Designing a minibinder against Mini-ribonuclease 3

The target was Mini-ribonuclease 3 from Bacillota: MKVQQINATTLAYLGDSVYEVYIREHLINSGNYKVDKLHKAATKYVSAKAQSMIITKLRASEFLTDEEEGAYKRGRNRHTNTLPKNTSPMTYKEATGFEALIGYLYMVGQNDRLAEIINKAIEIVG

The starting binder was: DDEAEFYRALFEARRAIAEFRRSGGGGEGELVRAIARLFRSLLRILERSDDPEAKEYALPKVQRFLDVLNQ

Computed backbone of the complex, before any changes:
């Protein structure tokens, strides 16, 4: 498996897409959202602010393995010349790290663990 | 319409991600294009939202995509 060779930015946008799909499926299965309202509802789970809060809590509770912590840190620590003006640099980095973790778990095929992490994320957002 | 485009882009992104994983990382160009389409479609929907928090979501997505383009 070449997963360790994949660019952390690539893992982050992979994870962003995977997480978006999981969250949208979660919201659809809840049965409470019209399609046009789904995007607004998803913000509570998928925004940079939400992802930063989620990963901070996961790390504080020591929920991540060492391998997972490494994947998060590689995504968080990626150098970039472009930062969003309306999101703090730390929030942006933390969200990118969370998405890289999701992308990593997807690529290594740890589907049960991926679901566990995403379900925990949903619980944290409440 | 914007919503139909979002669903088309979502399905294409899912296929591109699955192919990227199956090939062990091959075809990154097609993956990037599919993800870009998804983020652009989502951006259009969220920027038209009257919820300011929805707009906060859109900007970090665009920035991460731009980071990929800048390599």

All structures and effects described here came from computation, not from experiment.

With Glu28Phe present, the binder's predicted hold on the target loosened greatly. This substitution in helix 2 removed a hydrogen bond to target Thr10, but the candidate could not be docked reliably, so the cause remained uncertain.

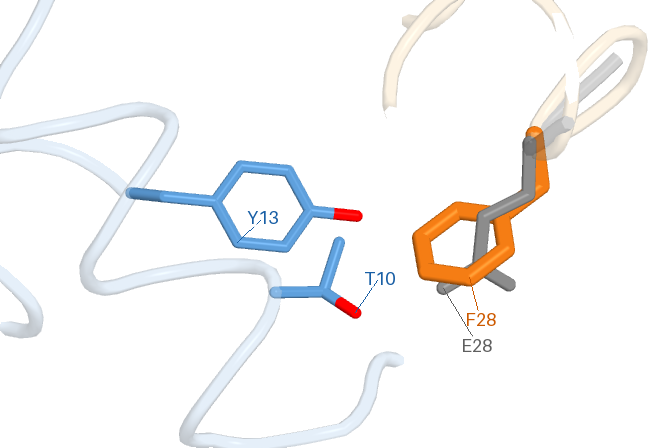
Glu28Phe overlaid on the earlier pose near Thr10 and Tyr13, with the old side chain gray, the new one orange and target residues blue. These views use one predicted model apiece and draw its polar contacts as dashes; a bond that most other predictions lack is treated as absent in the text.

Glu28Phe/Ile35His on the binder raised predicted binding over the starting design. The pose shifted, and Phe28 lay against target Thr10 and Tyr13. Where Ile35, also in helix 2, had only packed against target Tyr13 and Ser17, His35 hydrogen-bonded to Ser17. Since Phe28 alone had fared badly, the histidine apparently made the difference, perhaps by giving that hydroxyl a polar partner. This pair became the current lead.

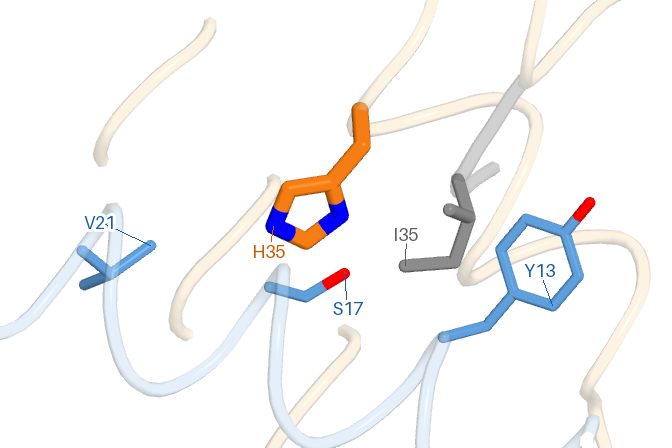
Ile35His beside target Tyr13, Ser17 and Val21.

Once Phe20Tyr was introduced, the binder was predicted to be much weaker, with no dependable pose. In helix 1, Phe20 had nestled against target Thr10, Leu14 and Met107, a largely nonpolar patch that may have had no room or partner for a hydroxyl.

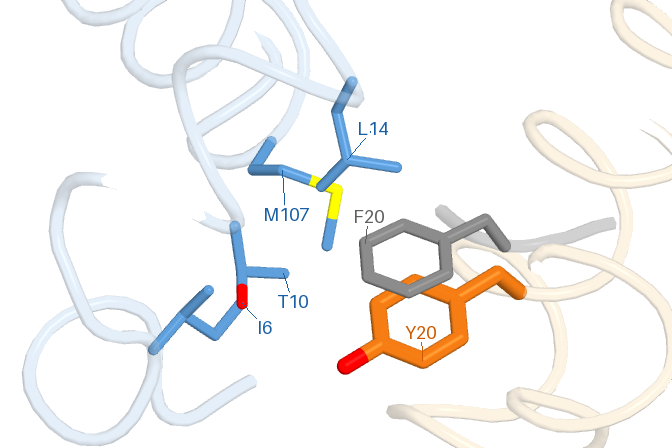
Phe20Tyr among target Ile6, Thr10, Leu14 and Met107.

After Ala54Gly, the binder showed a loss in predicted affinity. The backbone of Ala54, in helix 3, had hydrogen-bonded to target His39, whereas the glycine only grazed target Thr43 in a shifted pose. Glycine's flexibility may have unsettled the helix.

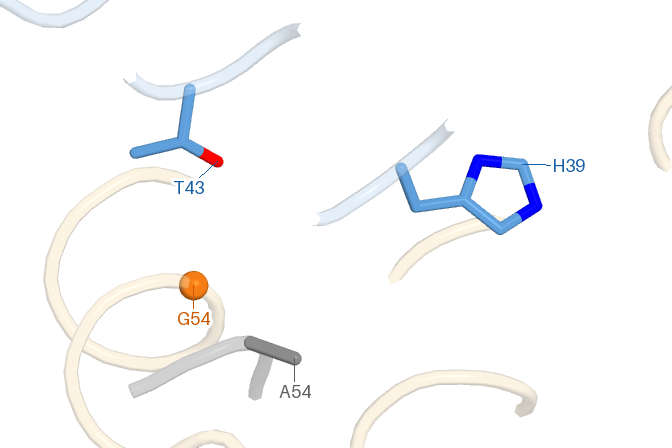
Ala54Gly near target His39 and Thr43.

With Glu3Arg present, the modelled hold slackened sharply and no convincing complex emerged. Glu3 had rested on target Val35 at the start of helix 1. An arginine there might be repelled by the neighbouring target Lys34, though that is conjecture.

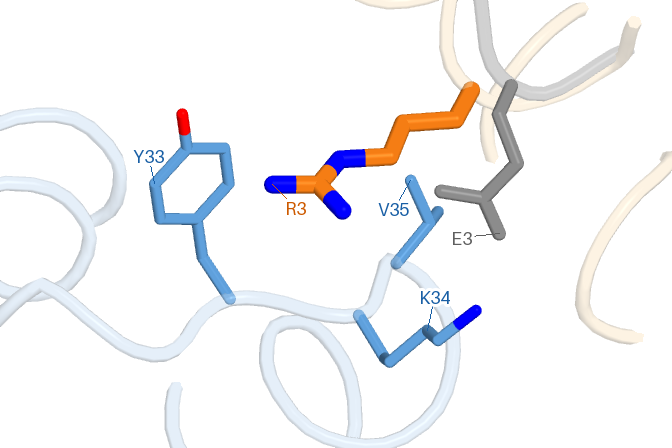
Glu3Arg overlaid on the earlier pose beside target Tyr33, Lys34 and Val35.

Ile45Val on the binder brought predicted binding up, and this candidate became the current lead. Both side chains packed against target Val35 from helix 2, so the contacts did not explain the gain.

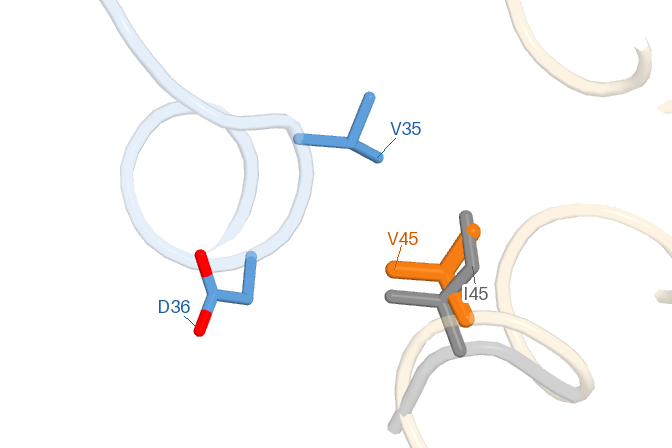
Ile45Val beside target Val35 and Asp36.

Once Arg64Ile was introduced, the binder was predicted to be neither tighter nor weaker, and the arginine stayed. From helix 3, it had packed on target Tyr13 and formed salt bridges with Asp16 and Glu99, while isoleucine merely brushed Tyr13. Those bridges evidently added little, perhaps because water competed for them.

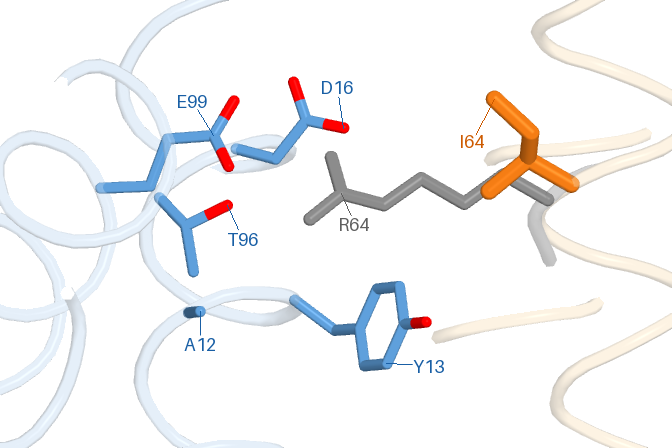
Arg64Ile near target Tyr13, Asp16 and Glu99.

After Tyr7Gln/Leu31Phe/Lys61Asp, computed affinity fell far below that of the current lead, and the pose was unresolved. Tyr7 had covered target Ile28 and Val35, Leu31 had met target Leu14, and Lys61 had paired with target Asp16 and Glu20. Placing an aspartate beside two acids was a plausible liability, but any of the three substitutions could have been responsible.

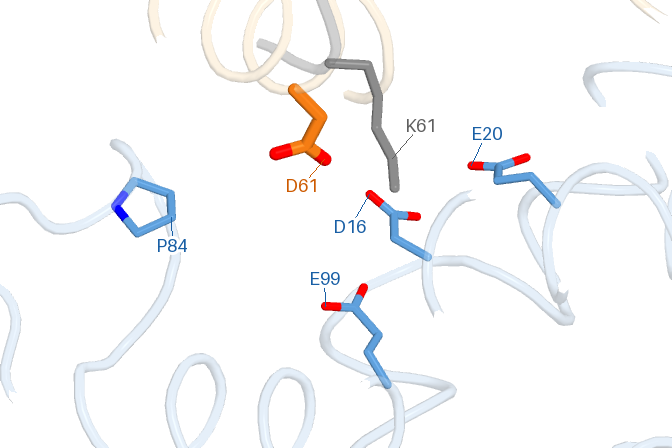
Lys61Asp overlaid on the earlier pose near target Asp16 and Glu20.

With Tyr7Leu/Phe39Thr present, the predicted grip weakened greatly. Leu7 scarcely reached target Ile28 and no longer covered Val35, while Thr39 in helix 2 lost the phenylalanine's packing against target Glu20. Both replacements were probably too short, though their effects could not be separated.

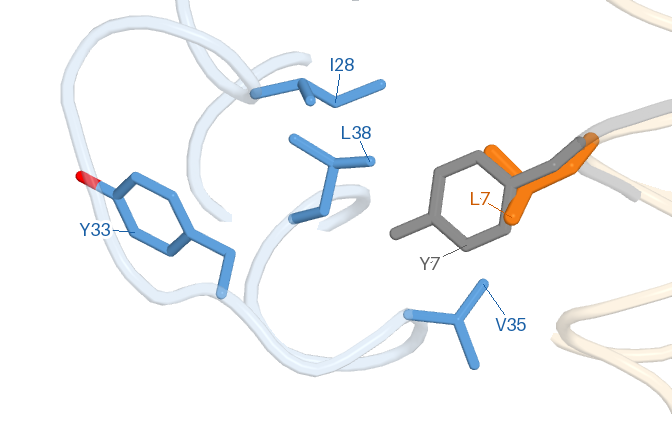
Tyr7Leu near target Ile28, Tyr33, Val35 and Leu38.

Ala13Trp on the binder sent predicted binding far down and left no trustworthy pose. Ala13 in helix 1 had made only slight contact with target Val21, and an indole was probably too bulky for the gap.

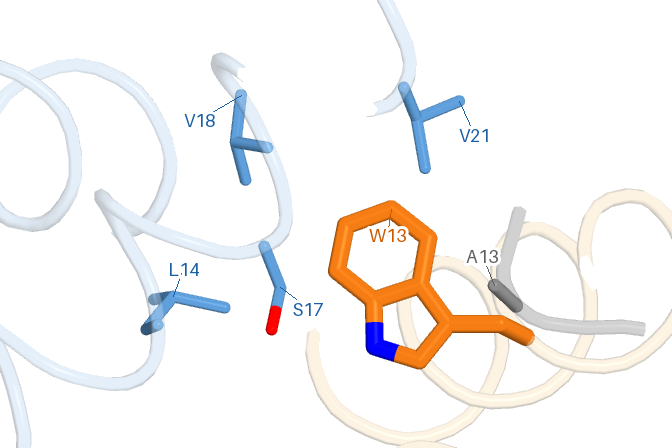
Ala13Trp overlaid on the earlier pose near target Leu14, Ser17, Val18 and Val21.

Once Arg21Ala was introduced, the binder became weaker in the prediction. From helix 1, Arg21 had lain along target Tyr106 and Met107 and hydrogen-bonded to the Tyr106 backbone and to Asn111. Alanine kept only the packing on Tyr106, suggesting that the arginine's reach and polar tip mattered.

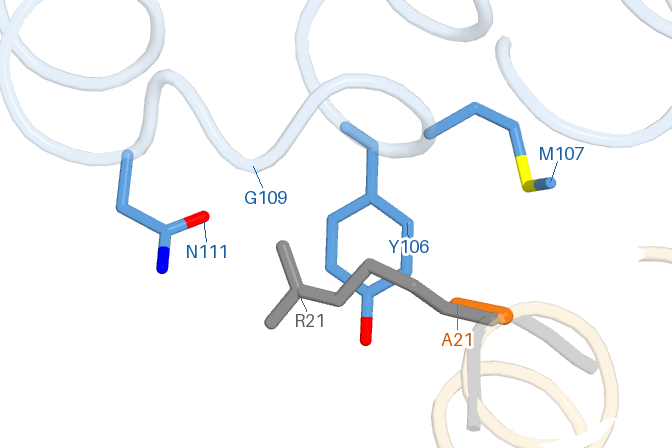
Arg21Ala beside target Tyr106, Met107 and Asn111.

After Phe6Tyr/Gly24Arg, predicted affinity was about level with the current lead, and neither substitution was kept. Tyr6 preserved the helix 1 packing on target Val35 and Leu38 and added a hydrogen bond to target Arg24, to no evident benefit. The binder's loop residue 24 stayed at the fringe of target Met1 and Met107, whether glycine or arginine.

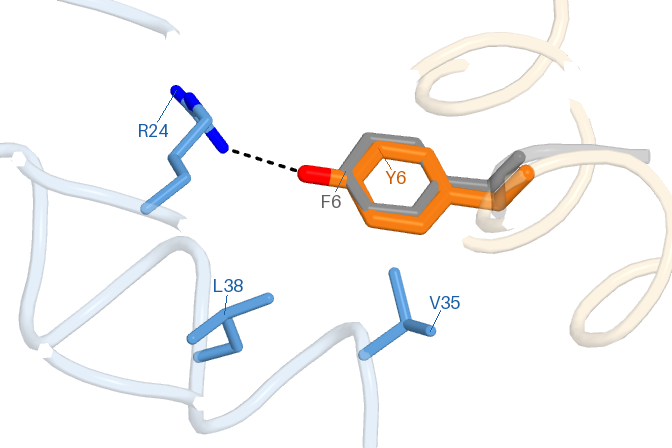
Phe6Tyr beside target Arg24, Val35 and Leu38.

With Leu10Lys/Phe39Ile present, the computed hold loosened severely and the pose moved. Leu10 in helix 1 had packed on target Val21 and Arg24; lysine gave up Val21 and brought a like charge close to Arg24. Binder Ile39, like the earlier threonine, made no lasting contact. Repulsion and lost packing may both have contributed.

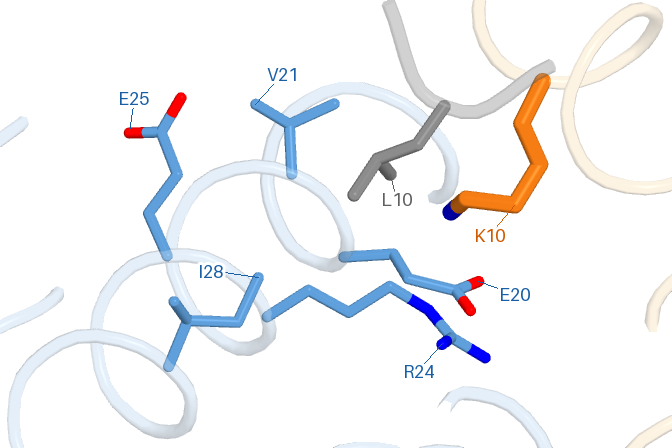
Leu10Lys near target Val21, Arg24 and Glu25.

Ala13Leu/Phe39His/Leu42Glu on the binder improved predicted binding, and all three entered the current lead. Leu13 now packed against target Val21, apparently fitting where tryptophan had not. Binder His39 retained the contact with target Glu20 and added a hydrogen bond to it. In helix 2, Glu42 kept the leucine's packing on target His39, hydrogen-bonded to it and formed a salt bridge with target Arg24. Each suited its surroundings, but none could be credited alone.

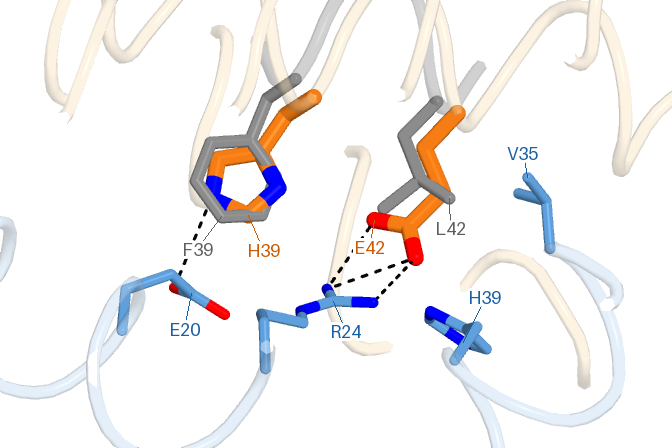
Leu42Glu and Phe39His with target Glu20, Arg24, Val35 and His39.

Once Ser49Lys/Phe65Leu was introduced, the binder was predicted to be tighter, and the pair was carried forward. Ser49 in helix 2 had had no stable partner, whereas lysine reached target Asp36 and formed a salt bridge. Leu65 in helix 3 gave up the phenylalanine's contacts with target Tyr13 and Asp16. Nearby, binder Glu53 gained a hydrogen bond to target His39 as Ala54 lost its own. The new charge pair was an attractive explanation, but it was not tested separately.

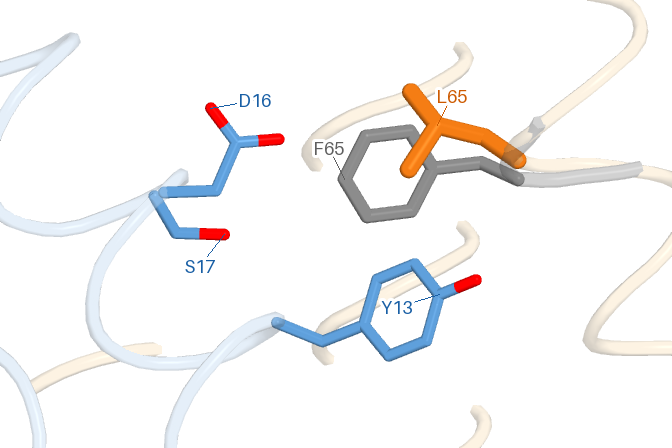
Phe65Leu near target Tyr13, Asp16 and Ser17.

After Leu10Gln/Arg21Phe/Phe28His, the binder showed a large loss in expected affinity and could not be placed with confidence. Leu10 had packed on target Val21 and Arg24, and Phe28 on target Thr10 and Tyr13; both became more polar. Phenylalanine at 21 could not supply the arginine's hydrogen bonds to target Tyr106 and Asn111. The share of each in the loss remained unknown.

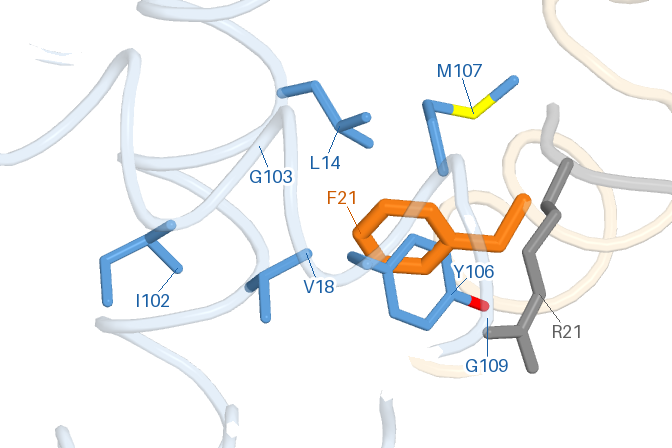
Arg21Phe overlaid on the earlier pose near target Tyr106, Met107 and Gly109.

With Tyr57Phe/Val68Ala present, the predicted hold was essentially unchanged, and the current lead stood. Tyr57 had packed on target His39, Thr43 and Ser47, while phenylalanine only skimmed the first two. Alanine at 68 still met target Tyr13, as valine had. These helix 3 positions seemed fairly forgiving.

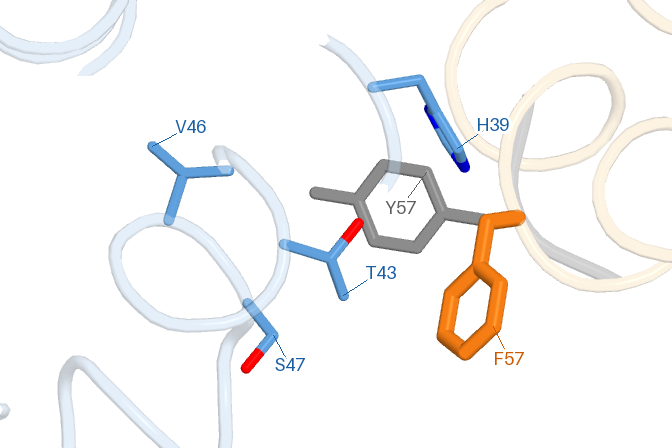
Tyr57Phe near target His39, Thr43 and Ser47.

His35Arg/Lys61Glu on the binder lowered predicted binding. Arg35 packed on target Tyr13, Asp16 and Ser17 and gained a salt bridge to Asp16, but lacked the histidine's hydrogen bonds to Ser17 and Glu20. Glu61 in helix 3 lost the lysine's bridge to Asp16 and found no other partner. The new bridge apparently did not make up for these combined losses.

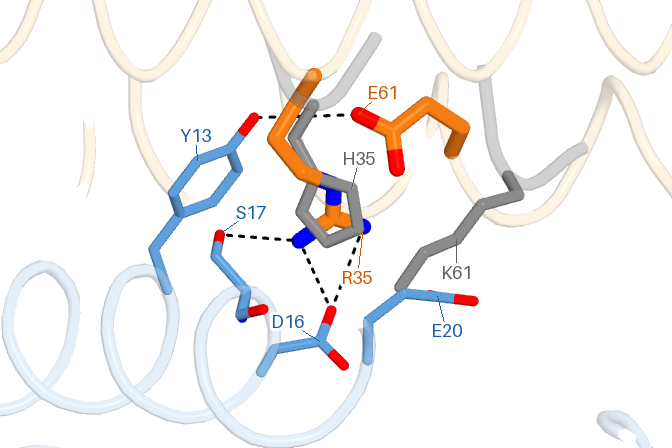
His35Arg and Lys61Glu with target Tyr13, Asp16, Ser17 and Glu20.

The best design was the candidate that added Ser49Lys/Phe65Leu. In all it carried Ala13Leu/Glu28Phe/Ile35His/Phe39His/Leu42Glu/Ile45Val/Ser49Lys/Phe65Leu, and it was predicted to bind far better than the start, with a confidently modelled interface.

Its sequence was: DDEAEFYRALFELRRAIAEFRRSGGGGFGELVRAHARLHRSELRVLERKDDPEAKEYALPKVQRLLDVLNQ

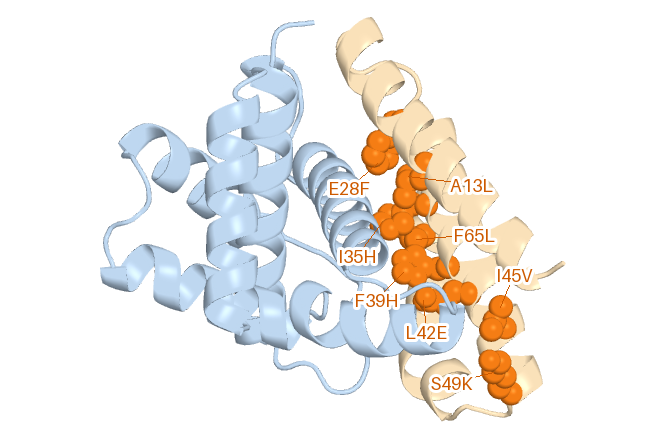
The final complex, with the target pale blue, the binder pale orange and side chains that differ from the start as orange spheres.

Overall, the predictions favored an interface carried mainly by helices 1 and 2, with well-fitted nonpolar side chains. These were aromatics at binder positions 6 and 7 near target Val35 and Ile28, leucines at 10 and 13 with Ile17 around target Val21, phenylalanine at 20 against target Leu14 and Met107, and valine at 45 on target Val35. Phe28 was favored only in company with His35.

The target's polar groups were best met by complementary partners: binder Arg21 for the Tyr106 backbone and Asn111, histidines at 35 and 39 for Ser17 and Glu20, Glu42 for Arg24 and His39, and lysines at 49 and 61 for Asp36 and Asp16. Several of these preferences rested on combined substitutions, while positions 57, 64 and 68 appeared more tolerant.

The predictions argued against arginine at binder position 3, tryptophan at 13, tyrosine at 20, alanine at 21 and glycine at 54. Less certainly, they also disfavored polar residues at 10, nonaromatic ones at 7, β-branched ones at 39 and acids at 61.